Reshaping a nanobody's contact surface on an Aquimarina DUF4248 domain

The surface this nanobody covers lies where helices of the target meet the loops beside them. It offers a greasy patch built around a tryptophan and a leucine, a polar stretch with a serine and a threonine, and a rim carrying both positive and negative charges. The target is a DUF4248 domain-containing protein from Aquimarina, and the sequence shown may be only one domain of it. The structures and the binding effects described here are plausible model predictions that no experiment has checked.

Target sequence: MSGTIGKTNKRYKAVSKTVLHQAYQCSPYTFRQWIKKINRKLGSYSGGLYTPKQVKIIIDHLGEPPLLEDVIYQSKY
Starting nanobody sequence: QVQLQESGGGLVQAGGSLRLSCAASGSISSIHVVGWYRQAPGKQREFVAISIDDVSEYAGSVKGRFTISRDNAKNTVYLQMNSLEPEDTAVYYCNVNTRSGSYWGQGTQVTVSA

Backbone model:
């Protein structure tokens, strides 16, 4: 079997609103305004964390944040 | 796969205006959150402006003087800088976030003389 060039897999963490808005380097108020359009897709925020699925929905809307390492697990080679 | 090119920097007298541009090229599906940051000599890079969907946030030191904007058809981000002061002197960097990554330009120098 021929070798495959390795690719980074991005596994999103369950993270708080605070971790997310800090990764985007914006205030909590601004972050709340930014995600208003996707609130229906996103569902409720409970338990103090967004799930990895919710994090992906947010990133699909806003793009990957500058401080991505705060919201992903590092992948293995 | 996204390249950013800033332009519009230069030397300006205090009270003057400059408009910075940041053109994104390469394999771009769409641009999402965009921003401008700056770094003065001997200082840490600091936040200036950030925006998506016409919802913007500015650093307190630039509110009312700077305006971030974008032209999605051209994949270009702008920073209008009015009432410039010597403390605005810095290298200005644009940041463009996409679904595939967060990208940074190489920077453009802005120098404001008294």
């Amino acid at each position: 079997m021929s070798g495959t060039i390795g690719k980074t897999n991005k596994r999103y963490k369950a993270v708080s609103k605070t971790v997310l808005h800090q990764a985007y380097q914006c205030s909590p108020y601004t972050f709340r305004q930014w995600i208003k359009k996707i609130n229906r897709k996103l569902g409720s925020y409970s338990g103090g964390l967004y799930t990895p699925k919710q994090v992906k929905i947010i990133i699909d809307h806003l793009g990957e944040p500058p401080l991505l390492e705060d919201v992903i697990y590092q992948s293995k080679y | 796969q996204v390249q950013l090119q800033e332009s519009g920097g230069g030397l300006v007298q205090a009270g003057g205006s400059l408009r910075l541009s940041c053109a994104a090229s390469g394999s771009i599906s769409s641009i999402h959150v965009v921003g401008w940051y700056r770094q003065a000599p001997g200082k840490q890079r600091e936040f200036v402006a950030i925006s998506i969907d016409d919802v913007s946030e500015y650093a307190g030191s630039v509110k009312g003087r700077f305006t971030i904007s974008r032209d999605n058809a051209k994949n270009t981000v702008y920073l209008q800088m009015n009432s410039l002061e010597p403390e605005d002197t810095a290298v200005y960097y644009c940041n463009v976030n996409t679904r595939s990554g967060s990208y940074w330009g190489q920077g453009t120098q802005v120098t404001v003389s008294a």

Residues are numbered sequentially along each chain shown, not by an antibody scheme. In the starting model, three binder loops (the CDRs) do most of the work. In CDR1, H32 and V33 meet the target's H61 and L62, and V33 also touches W34. In CDR2, I50, I52 and V55 gather around the target's W34, D53 pairs with K37, and E57 hydrogen-bonds to S27 and T30. In CDR3, N97 and T98 run beside E64 while R99 lies against D60. Y37, from the framework, hydrogen-bonds to Q25. This starting nanobody is the first reference, and each variant is compared with the reference current at that point.

The first variant carries D53->L in CDR2. The complex formed by the target and the binder bearing D53->L is likely looser than with the reference. In the reference, D53 forms a salt bridge with the target's K37; the model gives no reliable placement for L53. A plausible reason is that leucine has no charge to offer the lysine. The reference stays.

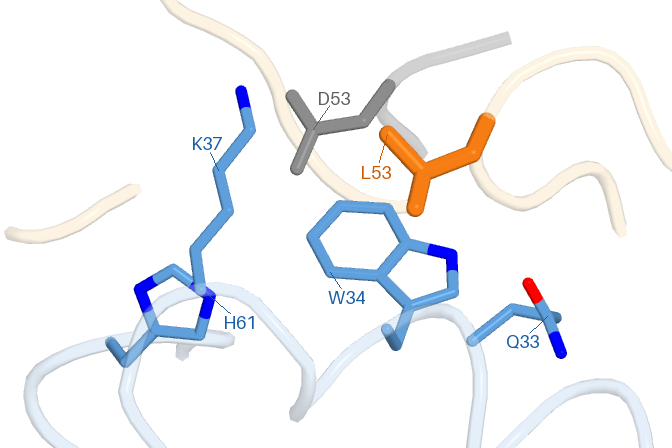
D53->L in close-up, with the old side chain gray, the new one orange, and target residues Q33, W34, K37 and H61 blue. These views use one predicted model apiece and draw its polar contacts as dashes; some don't hold up in repeat predictions, and the text doesn't count them.

The next variant combines R99->K and S102->M, both in CDR3. Together they may render the binder less potent at binding the target than the reference. R99 rests on the target's D60, and S102 only grazes E64, P65 and P66. Neither new side chain is placed with confidence, so the contacts do not explain the loss, and it cannot be assigned to either mutation. The reference is unchanged.

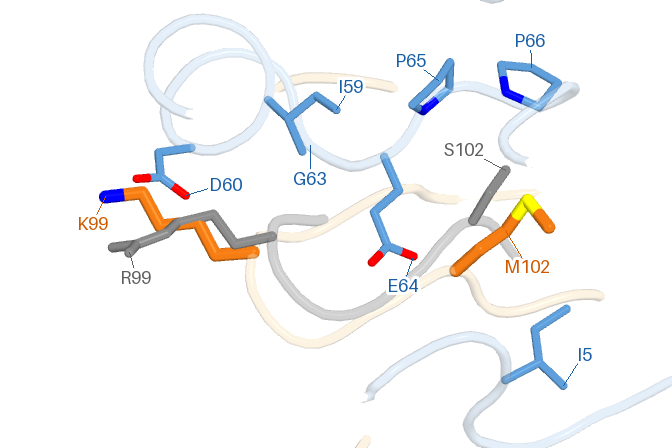
R99->K and S102->M, shown with target residues I5, I59, D60, G63, E64, P65 and P66.

Another CDR3 pair follows: R99->H and G101->R. Predicted consequence of R99->H with G101->R: weakened binding. R99 starts against the target's D60, and G101 sits lightly by E64. The model cannot say where H99 or R101 settles. An added arginine near an acidic residue might look attractive, but the pair as a whole is not favored, and which mutation costs more is unknown. The reference stays.

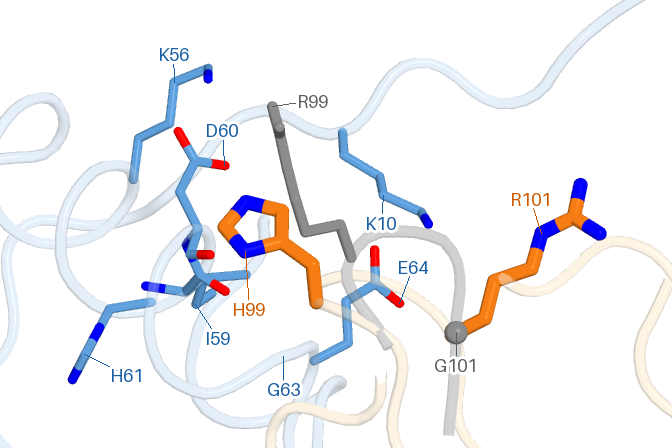
R99->H and G101->R, laid onto the earlier design's pose, near target residues K10, K56, I59, D60, H61, G63 and E64.

In CDR1, V33->L is tried alone. The complex formed by the target and the binder bearing V33->L is likely looser than with the reference. V33 packs against the target's W34 and L62 and shares a backbone-to-backbone hydrogen bond with L62. L33 has no dependable pose. Leucine is just as greasy but larger, so the extra bulk may fit poorly here. The reference is kept.

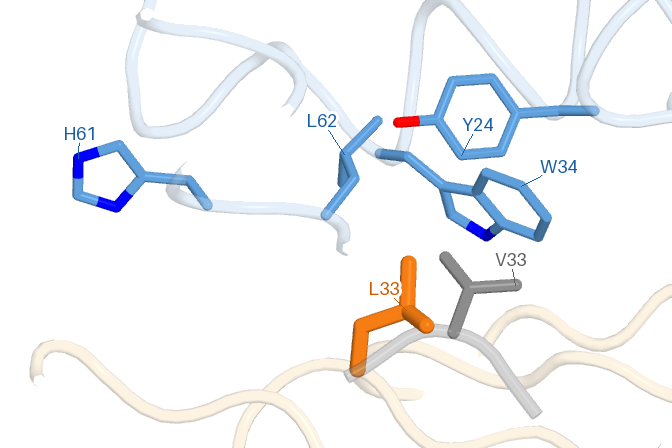
V33->L beside target residues Y24, W34, H61 and L62.

The next variant joins R99->M and G101->S in CDR3. The pair may render the binder less potent at binding the target than the reference. R99 gives up its place by the target's D60 to an uncharged side chain, and S101 replaces a glycine that lightly touches E64. Losing the positive charge beside D60 may contribute, but the two mutations are not separated and neither new residue is confidently placed. The reference stays.

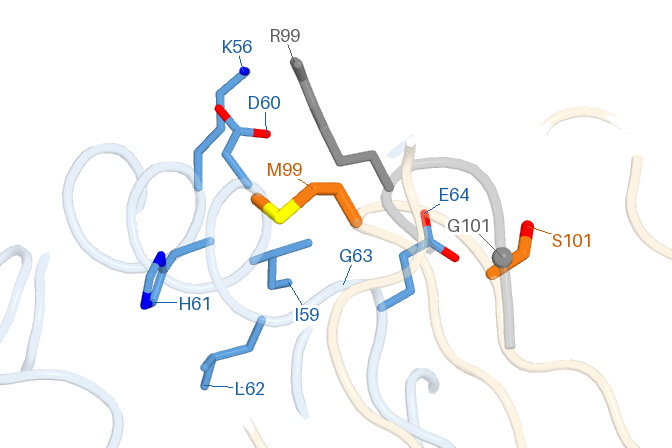
R99->M and G101->S, laid onto the earlier design's pose, near target residues K56, I59, D60, H61, L62, G63 and E64.

S102->E is a single mutation in CDR3. Predicted consequence of S102->E: weakened binding. S102 makes only slight contact with the target's E64, P65 and P66, and the position of E102 is uncertain. The likely problem is charge, since the mutation brings a second negative group close to E64. The reference does not change.

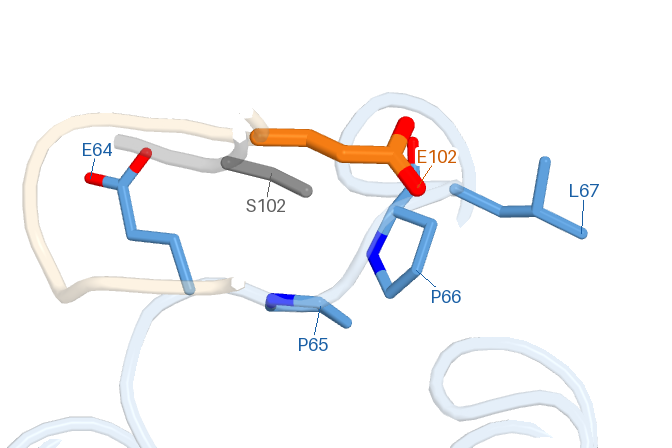
S102->E, laid onto the earlier design's pose, near target residues E64, P65, P66 and L67.

In CDR2, I52->T is tested. The complex formed by the target and the binder bearing I52->T is likely no different in strength from the one with the reference. I52 packs on the target's W34 and L62; T52 keeps W34 but loses L62. Elsewhere, the binder's D54 gains a salt bridge with K37, which may offset the smaller greasy contact. With no predicted gain, the reference stays.

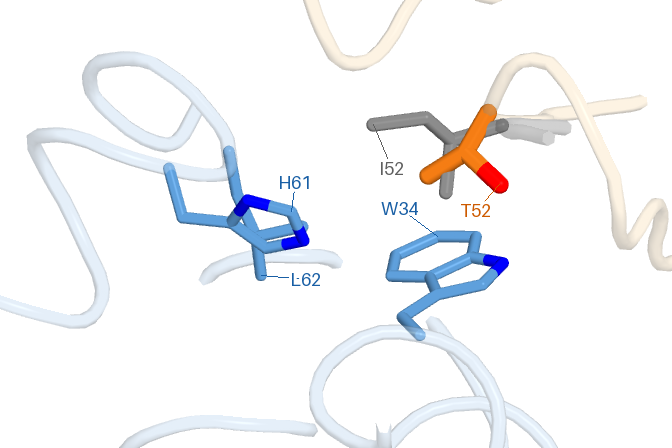
I52->T beside target residues W34, H61 and L62.

Three mutations come together next: E57->A in CDR2, with S100->N and S102->Q in CDR3. The triple variant is predicted to be less potent at binding the target than the reference. E57 hydrogen-bonds to the target's S27 and T30, which alanine's side chain cannot do. S100 and S102 make only light contacts, with K10 and E64 and with E64, P65 and P66 respectively. None of the replacements has a trusted pose, and the shares of the loss remain unknown. The reference is retained.

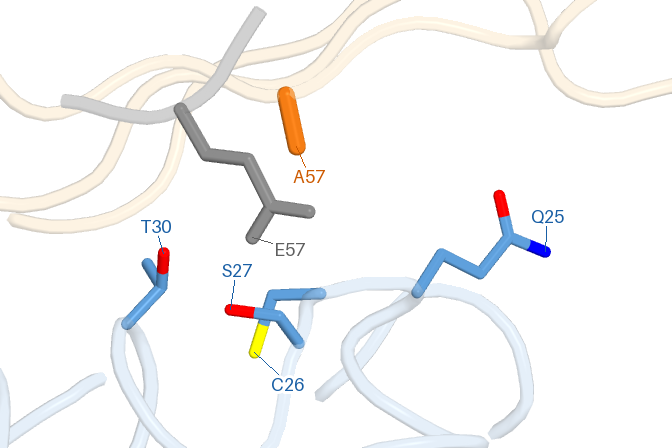
E57->A from the triple variant, beside target residues Q25, C26, S27 and T30.

R99->Y now changes CDR3 on its own. Predicted consequence of R99->Y: weakened binding. The reference arginine lies against the target's D60, while the model does not resolve a firm position for Y99. Tyrosine brings an aromatic ring but no positive charge, which may suit a site beside an aspartate less well. The reference stays.

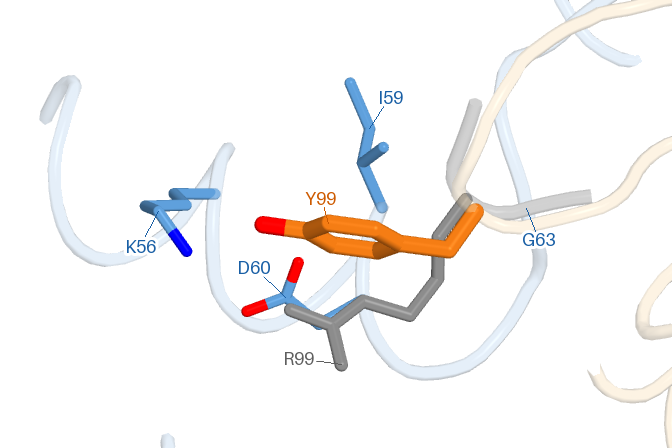
R99->Y, laid onto the earlier design's pose, near target residues K56, I59, D60 and G63.

G101->S is also tried by itself. The complex formed by the target and the binder bearing G101->S is likely much looser than with the reference. G101 does little more than brush the target's E64, and S101 is not placed reliably. The contacts do not explain so large a drop. The reference is unchanged.

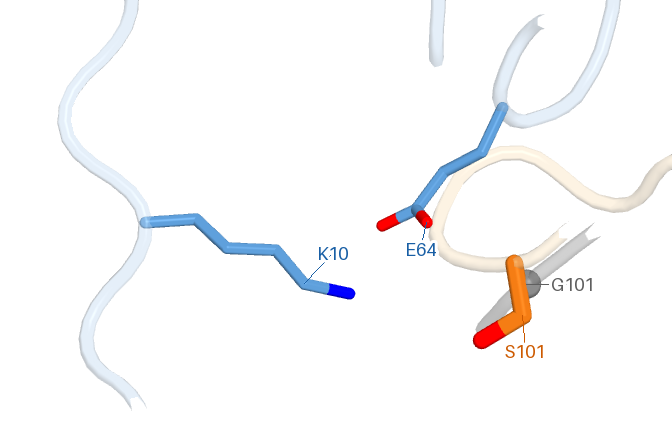
G101->S, laid onto the earlier design's pose, near target residues K10 and E64.

Position 52 in CDR2 is changed again, this time with I52->W. This mutation may render the binder far more potent at binding the target than the reference. I52 packs on the target's W34 and L62; W52 holds both, adds H61, and its backbone hydrogen-bonds to W34. The large aromatic side chain probably covers more of this greasy patch. This variant becomes the new reference.

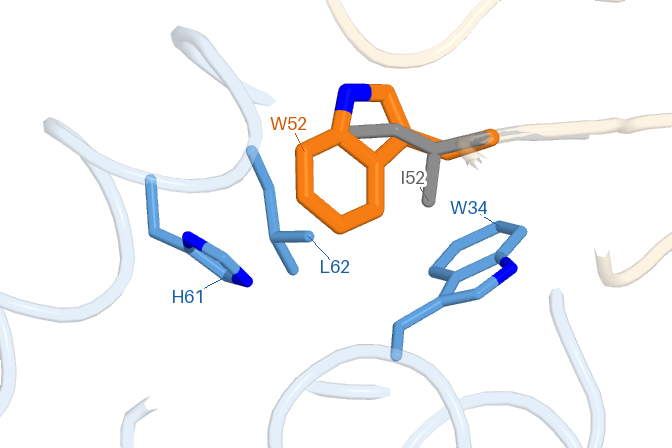
I52->W beside target residues W34, H61 and L62.

On that background, E57->G in CDR2 is paired with S100->G in CDR3. Predicted consequence of E57->G with S100->G: strongly weakened binding. E57 hydrogen-bonds to the target's S27 and T30, and glycine has no side chain to do the same. S100 only skims K10 and E64. Lost hydrogen bonding at position 57 is a likely factor, though the pair does not isolate it. The variant with W52 remains the reference.

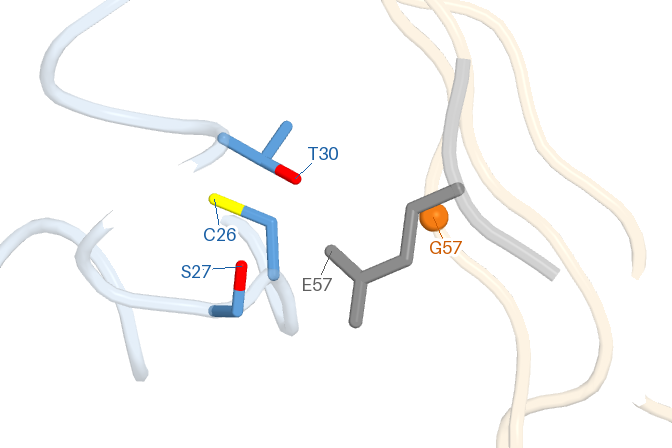
E57->G from the paired variant, beside target residues C26, S27 and T30.

The next variant combines S51->G and W52->Y, neighbors in CDR2. The complex formed by the target and the binder bearing S51->G and W52->Y is likely tighter than with the reference. Y52 keeps W52's contacts with the target's W34, H61 and L62 and adds hydrogen bonds to H61, including its backbone. Position 51 touches W34 only lightly before and after. Tyrosine's mix of aromatic ring and polar hydroxyl may suit the site, but the effect of S51->G is not separated. This variant becomes the reference.

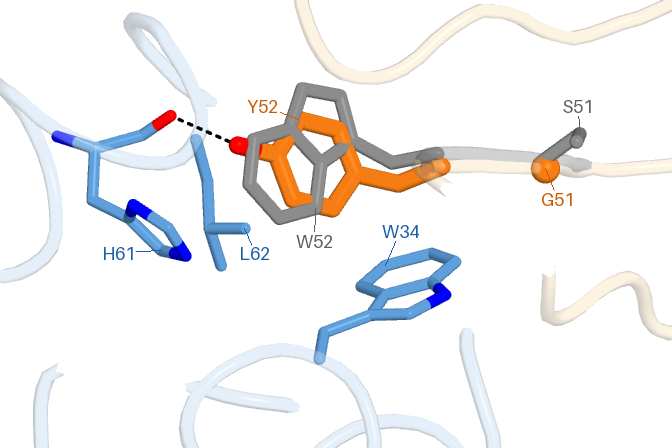
S51->G and W52->Y beside target residues W34, H61 and L62.

D53->N is introduced in CDR2. It may render the binder less potent at binding the target than the reference. D53 forms a salt bridge with the target's K37, whereas N53 holds no lasting contact, and the neighboring Y52 loses its backbone hydrogen bond to W34. Asparagine is similar in size but neutral, so the missing charge is a reasonable explanation. The reference stays.

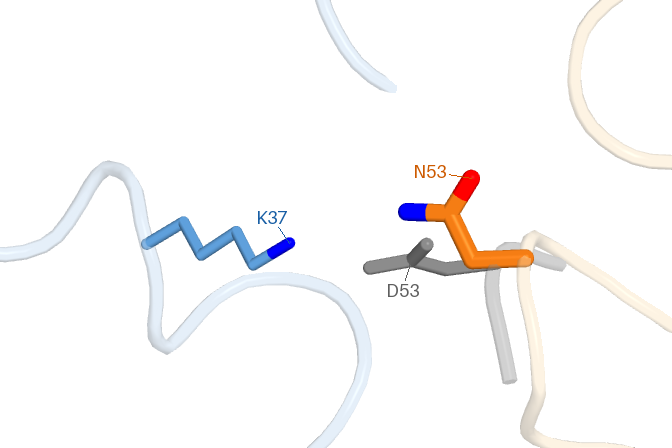
D53->N beside target residue K37.

E57->D, also in CDR2, keeps the negative charge. Predicted consequence of E57->D: strongly weakened binding. D57 still hydrogen-bonds to the target's S27 and T30 but no longer packs on S27, while the binder's V33 gains contact with Y24. Aspartate's shorter side chain may fit less well, though these modest contact changes hardly account for the size of the loss. The reference is kept.

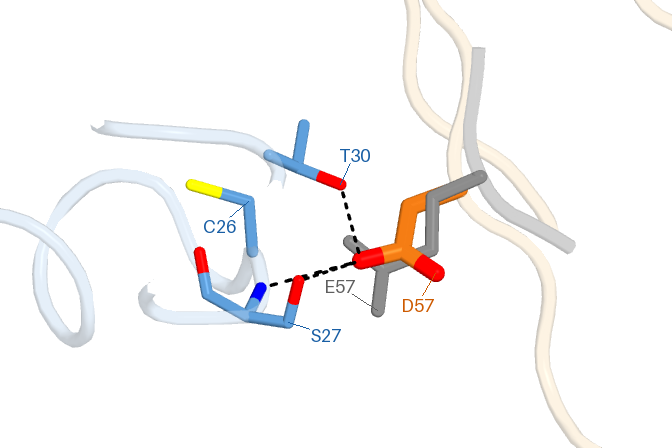
E57->D beside target residues C26, S27 and T30.

The next variant carries V55->I in CDR2 with G101->S and S102->R in CDR3. The complex formed by the target and the binder bearing all three is likely tighter than with the reference. I55 repeats V55's contacts with the target's Q33 and W34. S101 gains a backbone hydrogen bond to E64. R102 packs on E64, P66 and L68, hydrogen-bonds to the backbone of P66, and forms a salt bridge with E69. Elsewhere, V33 reaches Y24, F47 reaches Q25 and I50 reaches P66, while N97 loses G63. Arginine's positive charge suits this acidic edge, but no variant shows how much each mutation contributes. This variant becomes the reference.

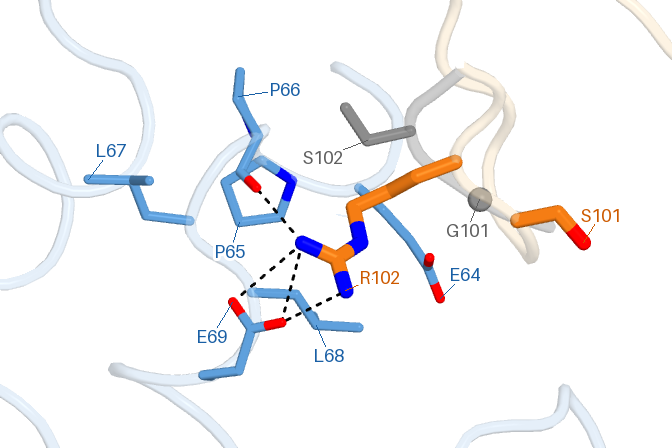
G101->S and S102->R near target residues E64, P65, P66, L67, L68 and E69.

That last variant is the best design overall, and it is predicted to bind far more strongly than the starting nanobody. It differs from the start by S51->G, I52->Y, V55->I, G101->S and S102->R.

Final nanobody sequence: QVQLQESGGGLVQAGGSLRLSCAASGSISSIHVVGWYRQAPGKQREFVAIGYDDISEYAGSVKGRFTISRDNAKNTVYLQMNSLEPEDTAVYYCNVNTRSSRYWGQGTQVTVSA

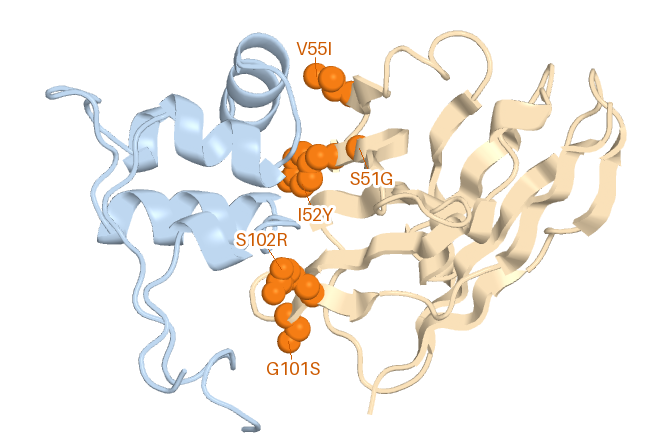
The whole final complex, with the target pale blue, the binder pale orange, and side chains that differ from the start as orange spheres.

What the predictions favor for this target is a greasy, partly aromatic center framed by well-placed polar and charged groups. At binder position 52, facing W34, H61 and L62, a large aromatic residue is preferred: tryptophan far outranks isoleucine, threonine merely matches it, and tyrosine does better still when paired with S51->G. Position 33 favors valine over the bulkier leucine. Position 55 accepts isoleucine within a successful combination, its own effect unknown.

Position 57 favors glutamate, which reaches S27 and T30; even aspartate is predicted to be much worse. Position 53 favors aspartate over leucine or asparagine, probably for its charge near K37, although that salt bridge is absent from the final model. Arginine is the safest choice at 99, beside D60, since tyrosine alone is disfavored and lysine, histidine and methionine appear only in losing pairs.

Near E64 and E69, position 102 seems to welcome arginine, though only in combination, while glutamate there is best avoided. Position 101 calls for caution: serine is strongly disfavored alone yet present in the best design, so its effect appears to depend on its surroundings.